Editing a minibinder against an NB-ARC domain-containing protein

The target is an NB-ARC domain-containing protein from lamiids, or possibly one domain of it: MGTLEKLPNLRRLGLHLESFLGQEMICHSMGFPQLKHLWLEDLGDLKQWKVDEGAIPKLSSLRIEYCEKLEMIPDGLRYVTTLKEVSLAGMPEEFNNRVRIVNGKQGQDYHKISHVPSINIRSEWSS

The starting binder has 65 residues: MSEKLIFEDYDFGLKIYYDEEKNVVEIHGENYGIYMEFEVVDAELLKKVIEAYMEYVKENILKKQ

Structure prediction before any mutation:
Amino acid sequence: MGTLEKLPNLRRLGLHLESFLGQEMICHSMGFPQLKHLWLEDLGDLKQWKVDEGAIPKLSSLRIEYCEKLEMIPDGLRYVTTLKEVSLAGMPEEFNNRVRIVNGKQGQDYHKISHVPSINIRSEWSS
Amino acid sequence: MSEKLIFEDYDFGLKIYYDEEKNVVEIHGENYGIYMEFEVVDAELLKKVIEAYMEYVKENILKKQ
């Protein structure tokens, strides 16, 4: 994320298709200090997304769609206490099961966003 | 229509709009799938934003093609 995460006034960021071509995205501590809305869509090579503690401290809305190789949500989201909405669409079912409750059992990643009031997960195409 | 185009750079696929109703600047990097929105307080901050966009495009998109 380099130069973008240092911007002091960036409030909304959308990265779609070829806008991020790497396999690993890292949001470093104190990065994106004013970012409130993040939308990641169709990042076909993204496998790992890491969020350091203290990164994206004001994030309110997270939307991840059609990131077919992304393995899990970042552990650091558990520190983002401002997060009010997480929306997932077109993600692999294995990814979704890690963040939802299945047969009364919490997925491995559920604890990362259990503080979020609104979690919307759609396992099919969005209309 | 509240959005006004205030800058355009063809080589970087950059269009910058000012939204008078929201008092924000929007950066549309349509050829690269990038959208950014900023609260603008002065010209020095806008310059930093443009430089960061261009550096990001060079390092993360153009260089990797």

The site spans target residues Met1 to Leu21. The binder's fourth strand pairs with the target strand running from Arg11 to His16, while the binder's helix lies against target Leu4, Leu7, Pro8 and Asn9. All structures and outcomes here are computed, so they are plausible estimates and not measurements. Each candidate edits the baseline, the best binder so far.

1. Binder Ile34, in the pairing strand, rests on target Ser19, and Ala52, in the helix, on target Leu7. Would Ile34→Thr with Ala52→Gly be expected to raise or lower binding? Lower it, most likely, and no reliable complex emerges. Both edits remove nonpolar surface, and glycine can loosen a helix, so either could be responsible.

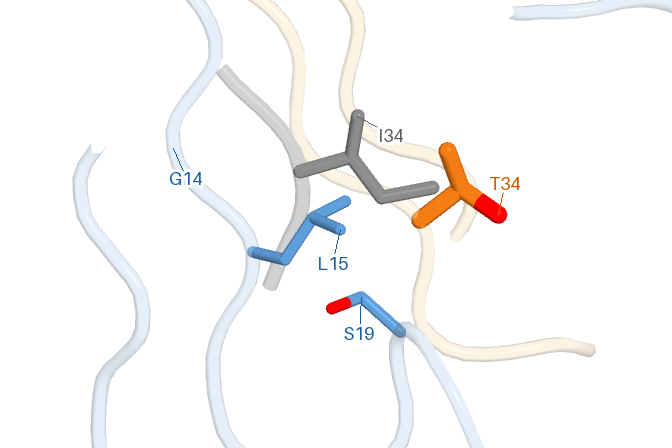
Ile34→Thr, with the old side chain gray, the new one orange, and target Gly14, Leu15 and Ser19 blue. The close-ups each come from a single predicted structure, whose polar contacts are dashed; the text follows the consensus of the predictions, so the two can differ.

2. The binder's last residue, Gln65, only grazes target Glu18. Should Gln65→Tyr bind worse than the baseline? No, it is predicted to bind about as well, and is not kept. Binder Val49 now meets target Leu7, but the tyrosine still only grazes Glu18, so its ring probably adds little.

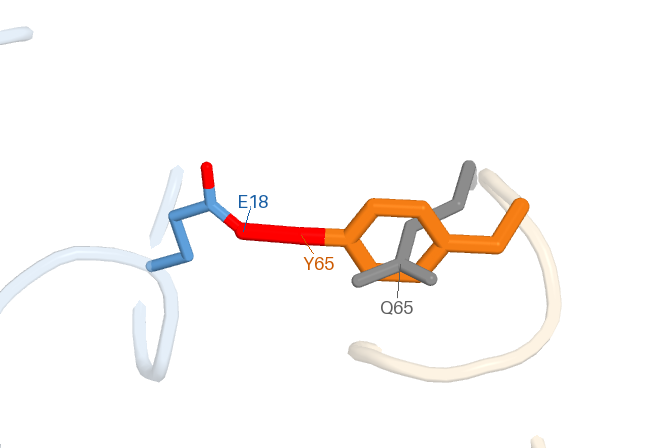
Gln65→Tyr near target Glu18, with the old binder laid onto the new pose.

3. Binder Tyr32, in a loop, shares a backbone hydrogen bond with target Ser19, and Lys48, in the helix, brushes target Leu7. Do Tyr32→Glu and Lys48→Glu make a weaker binder? Not weaker, just equivalent in the prediction, so the baseline stands. Glu48 has no lasting contact, while Glu32 keeps the backbone bond, which apparently needs no aromatic ring.

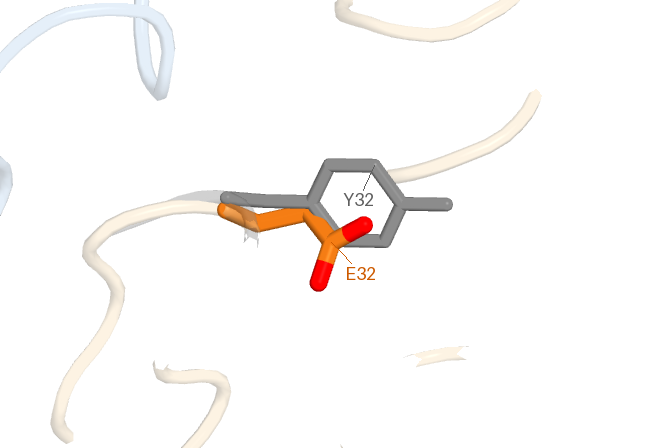
Tyr32→Glu, with no target residue near enough to draw.

4. Binder Ile34 lies against target Ser19, and Glu55, in the helix, just reaches target Thr3. Does Ile34→Arg with Glu55→Tyr raise, lower or preserve binding? It lowers predicted binding, leaving the binder's placement uncertain. A long, charged arginine may suit the isoleucine's space poorly, though the tyrosine could also contribute.

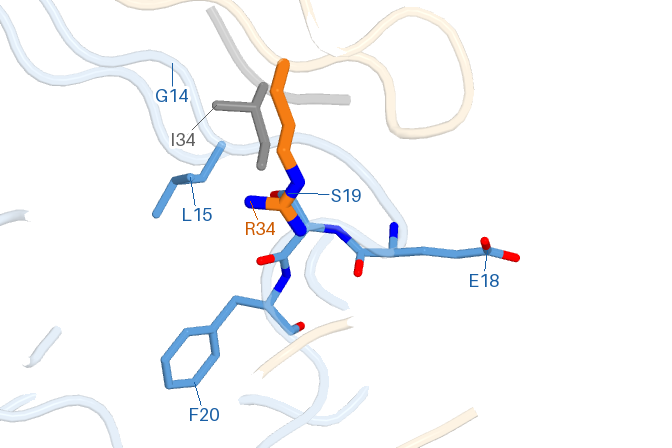
Ile34→Arg laid onto the earlier pose, near target Gly14, Leu15, Glu18, Ser19 and Phe20.

5. Binder Lys48 has only a glancing contact with target Leu7. Does Lys48→Arg make the association less stable? No, modelled stability is about the same, and the edit is dropped. Arginine touches Leu7 just as lightly, suggesting that this position is peripheral.

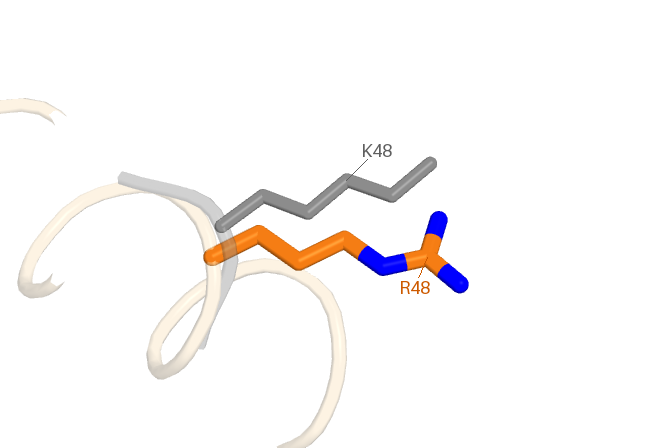
Lys48→Arg, with no target residue within drawing range.

6. Binder Phe38, in the pairing strand, nestles against target Leu7, Asn9 and Leu10, and Ala52 also meets that Leu7. Would Phe38→Glu with Ala52→Asn be expected to raise or lower binding? Lower it, most likely, with no dependable bound arrangement. Polar groups beside these leucines would probably shed water without compensation, although the two edits cannot be separated.

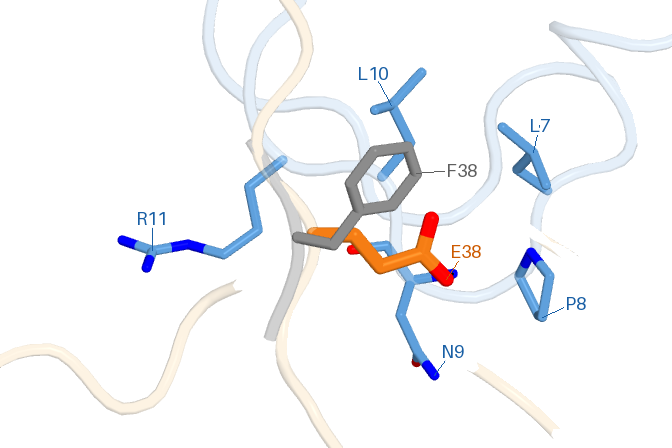
Phe38→Glu beside target Leu7, Pro8, Asn9, Leu10 and Arg11.

7. Binder Ile34 touches target Ser19, and the backbone of Glu39, in a loop, hydrogen-bonds to target Asn9. Should Ile34→Glu with Glu39→Gln bind worse? Yes, it is predicted to be worse, and no convincing complex forms. Every polar replacement of Ile34 has accompanied a loss, which suggests a need for nonpolar bulk, but each came with a second edit.

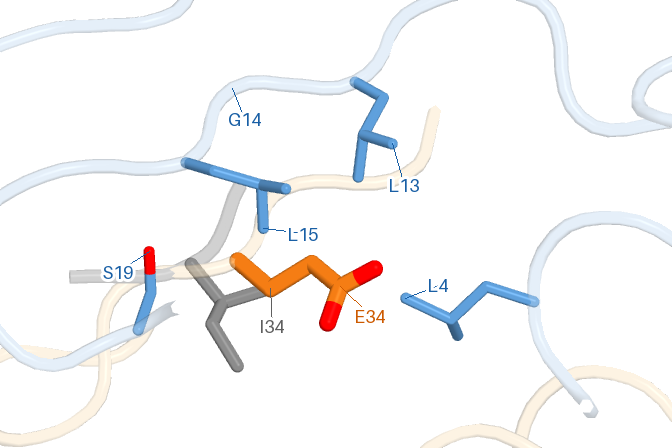
Ile34→Glu laid onto the earlier pose, near target Leu4, Leu13, Gly14, Leu15 and Ser19.

8. Binder Val40, in the loop after the pairing strand, has no regular target contact. Does Val40→Asp make a weaker binder? Not weaker; far stronger, in fact, by prediction, and this candidate becomes the baseline. The Asp40 backbone hydrogen-bonds to target Asn9. Binder Glu37 and Glu39 now lie against target Arg11, and Glu37 forms a salt bridge with it. Aspartate may reshape the loop while adding negative charge near the target's arginines.

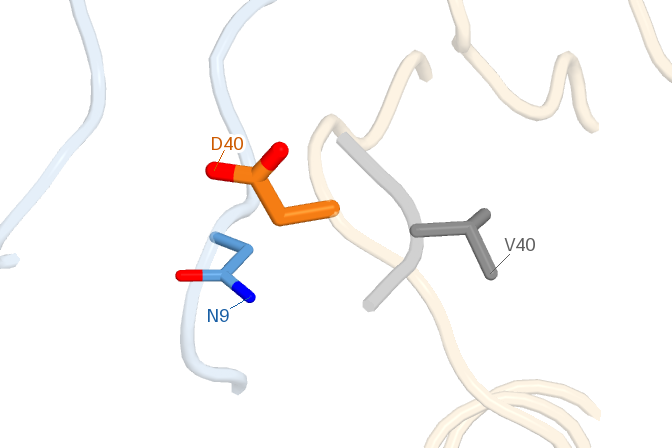
Val40→Asp beside target Asn9.

9. Binder Tyr35, in the pairing strand, bonds backbone to backbone with target Gly14. Does Tyr35→Phe raise, lower or preserve binding? It preserves predicted binding, so tyrosine stays. Phenylalanine keeps the bond and leans on target Arg12, while binder Glu37 loses its packing against target Arg11. The hydroxyl seems dispensable.

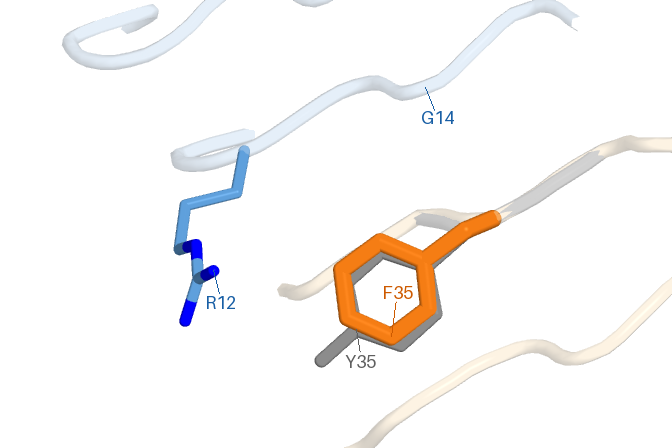
Tyr35→Phe beside target Arg12 and Gly14.

10. In the binder's helix, Leu45 rests on target Pro8 and Asn9, while Met54 has no lasting contact. Do Leu45→Gln and Met54→Lys make the association less stable? No, it is computed to be more stable, and both edits join the baseline. Gln45 hydrogen-bonds to target Asn9, and target Thr3 gains a bond from the binder's Ala52 backbone and contact with its Glu55. An amide plausibly suits Asn9 better than leucine does, though Lys54 may also help by suiting the helix surface.

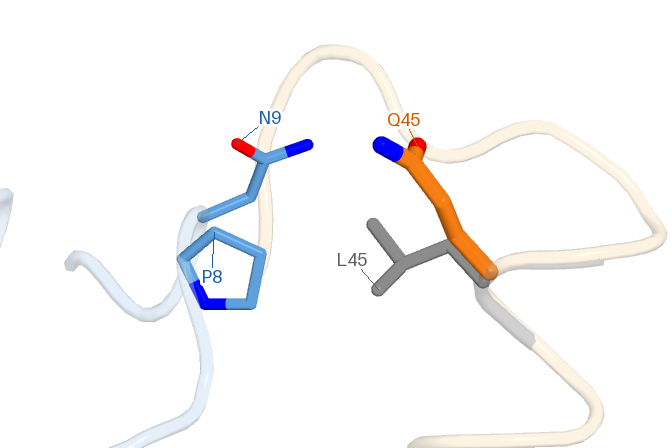
Leu45→Gln beside target Pro8 and Asn9.

11. Binder Tyr35 still pairs with target Gly14. On this baseline, would Tyr35→Phe be expected to raise or lower binding? Neither; it would likely leave binding unchanged, and is not adopted. The backbone bond survives, as it needs no hydroxyl, and binder Glu37 again stops packing against target Arg11.

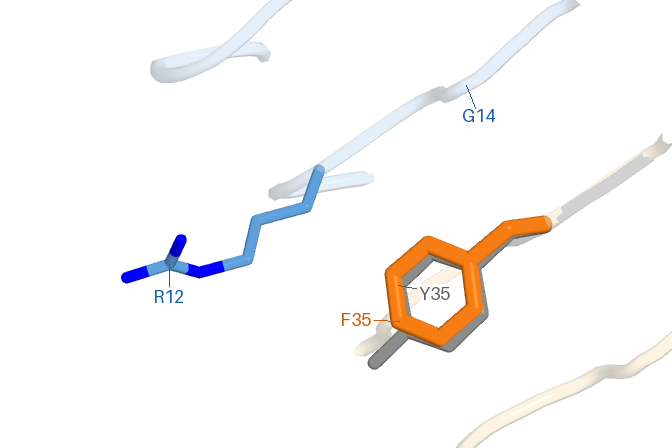
Tyr35→Phe, with target Arg12 and Gly14 drawn.

12. Binder Val49, in the helix, skims target Leu7. Should Val49→Ala bind worse? No, the prediction is about the same, and valine stays. Alanine also skims Leu7, so the extra methyl groups probably contribute little.

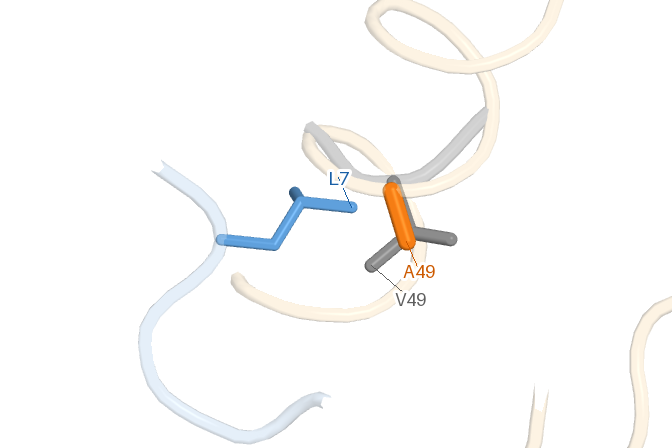
Val49→Ala beside target Leu7.

13. Binder Gly33, in the pairing strand, shares a backbone hydrogen bond with target His16. Does Gly33→Ser make a weaker binder? Yes, a weaker one by prediction, so glycine stays. That bond persists, but binder Tyr32 loses its bond to target Ser19 and, along with binder Asn31, engages target Glu18. Binder Met36 also leaves target Leu4 and Leu13. Making room for a side chain appears to shift the strand.

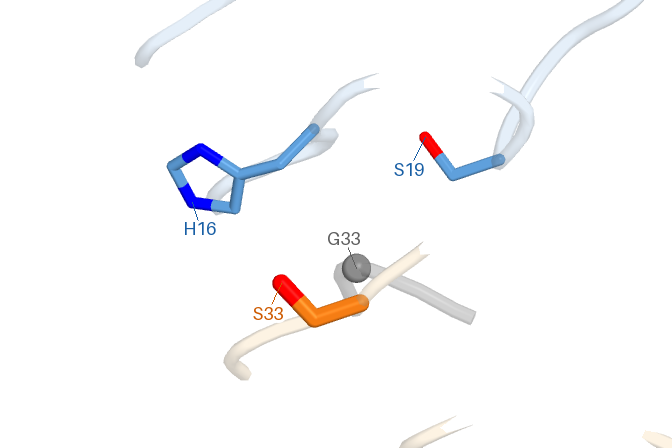
Gly33→Ser beside target His16 and Ser19.

14. Binder Asn31, in the loop before the pairing strand, lightly touches target Glu18. Does Asn31→Lys raise, lower or preserve binding? It raises predicted binding and is carried forward. Lysine makes no steady contact, so the contacts do not explain the gain, though longer-range attraction to Glu18 is possible.

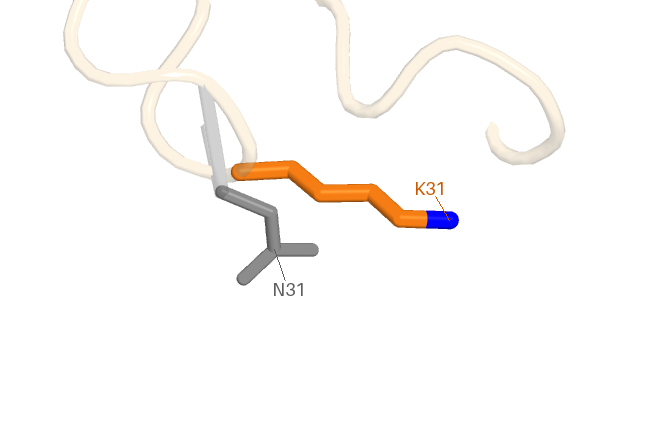
Asn31→Lys, with no target residue close enough to show.

15. Binder Tyr35 retains its backbone bond to target Gly14. With Lys31 in place, does Tyr35→Phe make the association less stable? No, computed stability is about the same, and the baseline holds. Once more the bond remains and binder Glu37 loses its packing on target Arg11. Either ring seems to serve.

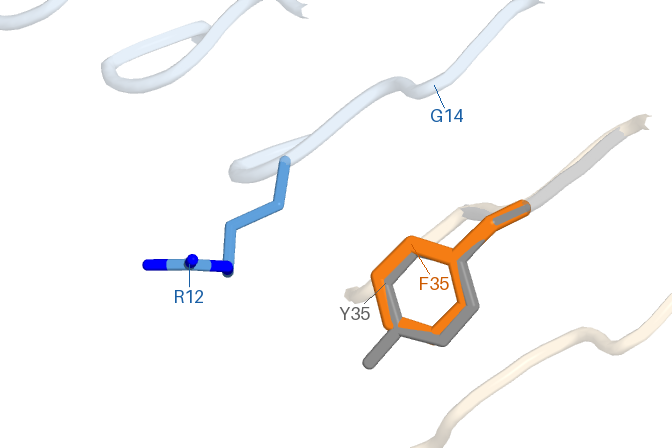
Tyr35→Phe near target Arg12 and Gly14.

16. Neither Ile27, in the binder's third strand, nor Lys58, in its helix, touches the target consistently. Would Ile27→Leu with Lys58→Ile be expected to raise or lower binding? Raise it, most likely, and both enter the baseline. Neither new residue makes a steady contact that would explain this. One or both might improve the binder's own fold.

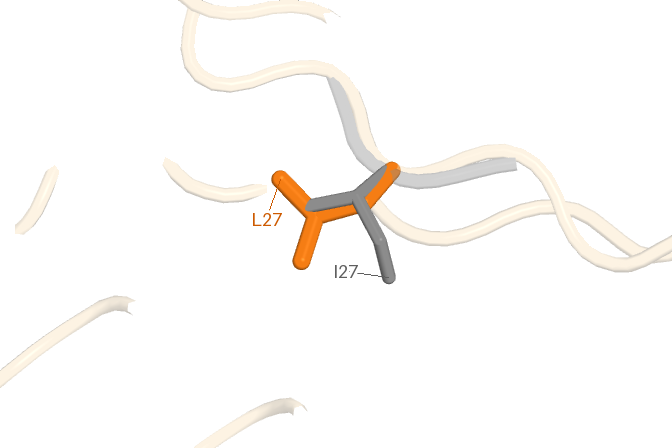
Ile27→Leu, with no target residue near enough to appear.

17. Binder Phe38 lies on target Leu7, Asn9 and Leu10, while Tyr56, in the helix, rests on target Leu4 and hydrogen-bonds to the backbone of target Ser19. Should Phe38→Ile with Tyr56→Asp bind worse? Yes, far worse in the prediction, and both are discarded. Ile38 misses Leu7. Asp56 still touches Leu4 but bonds to the backbone of target Met1 instead. Binder Ile61 leaves Ser19, and new contacts with target Thr3, Ser19 and Leu21 do not compensate. Losing the tyrosine's reach from Leu4 to Ser19 may be costly, but its effect is not isolated.

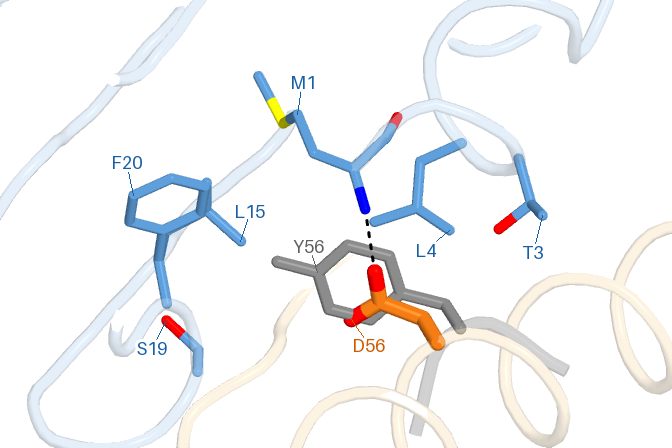
Tyr56→Asp among target Met1, Thr3, Leu4, Leu15, Ser19 and Phe20.

18. Binder Phe38 touches target Leu7, Asn9 and Leu10. Does Phe38→Leu alone make a weaker binder? Not weaker, just equivalent as modelled, so phenylalanine stays. Leucine holds Asn9 and Leu10 but gives up Leu7, which binder Met36 now reaches, and binder Tyr56 meets target Met1. Neighbouring side chains seem able to make up for the missing ring.

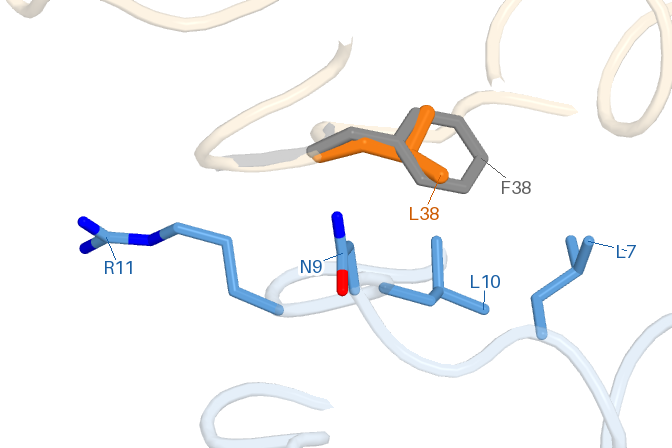
Phe38→Leu beside target Leu7, Asn9, Leu10 and Arg11.

The best design is candidate 16, which carries Ile27→Leu, Asn31→Lys, Val40→Asp, Leu45→Gln, Met54→Lys and Lys58→Ile. Its interface is confidently modelled, and it is predicted to bind far better than the start: MSEKLIFEDYDFGLKIYYDEEKNVVELHGEKYGIYMEFEDVDAEQLKKVIEAYKEYVIENILKKQ

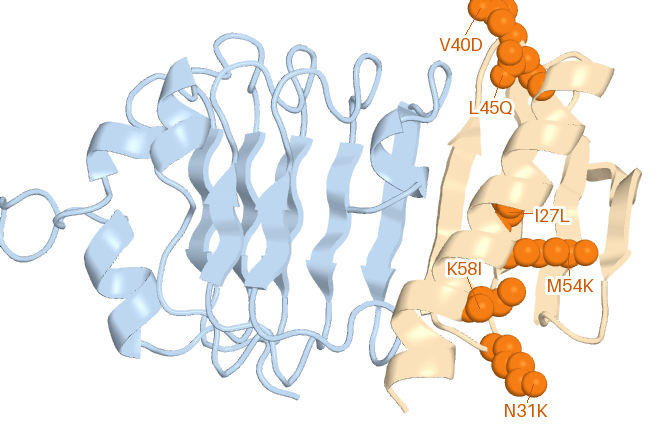
The whole final complex, with the target pale blue, the binder pale orange and the side chains that differ from the start as orange spheres.

What, then, does this target want? The predictions favor a binder whose backbone, from residues 32 to 39, pairs with target Ser19, His16, Gly14, Arg12, Arg11 and Asn9. Along that stretch they favor glycine at 33 and nonpolar side chains at 34, 36 and 38, with Met36 and Phe38 covering the target's leucines. Leucine also serves at 38, as does phenylalanine at 35. The end of the strand does best when acidic: Glu37 forms salt bridges with target Arg11 and Arg12, Glu39 with Arg11, and Asp40 brings the largest predicted gain.

From the binder's helix, the favored design sets Ala52 against target Thr3 and Leu7, Tyr56 between target Leu4 and Ser19, and Ile61 on Ser19. Binder Lys31 is favored on its own, whereas Gln45 with Lys54, and Leu27 with Ile58, are supported only as pairs. The predictions argue against even a small serine at 33. Less certainly, because those edits came in pairs, they also argue against polar residues at 34 or 38, glycine or asparagine at 52, and aspartate at 56.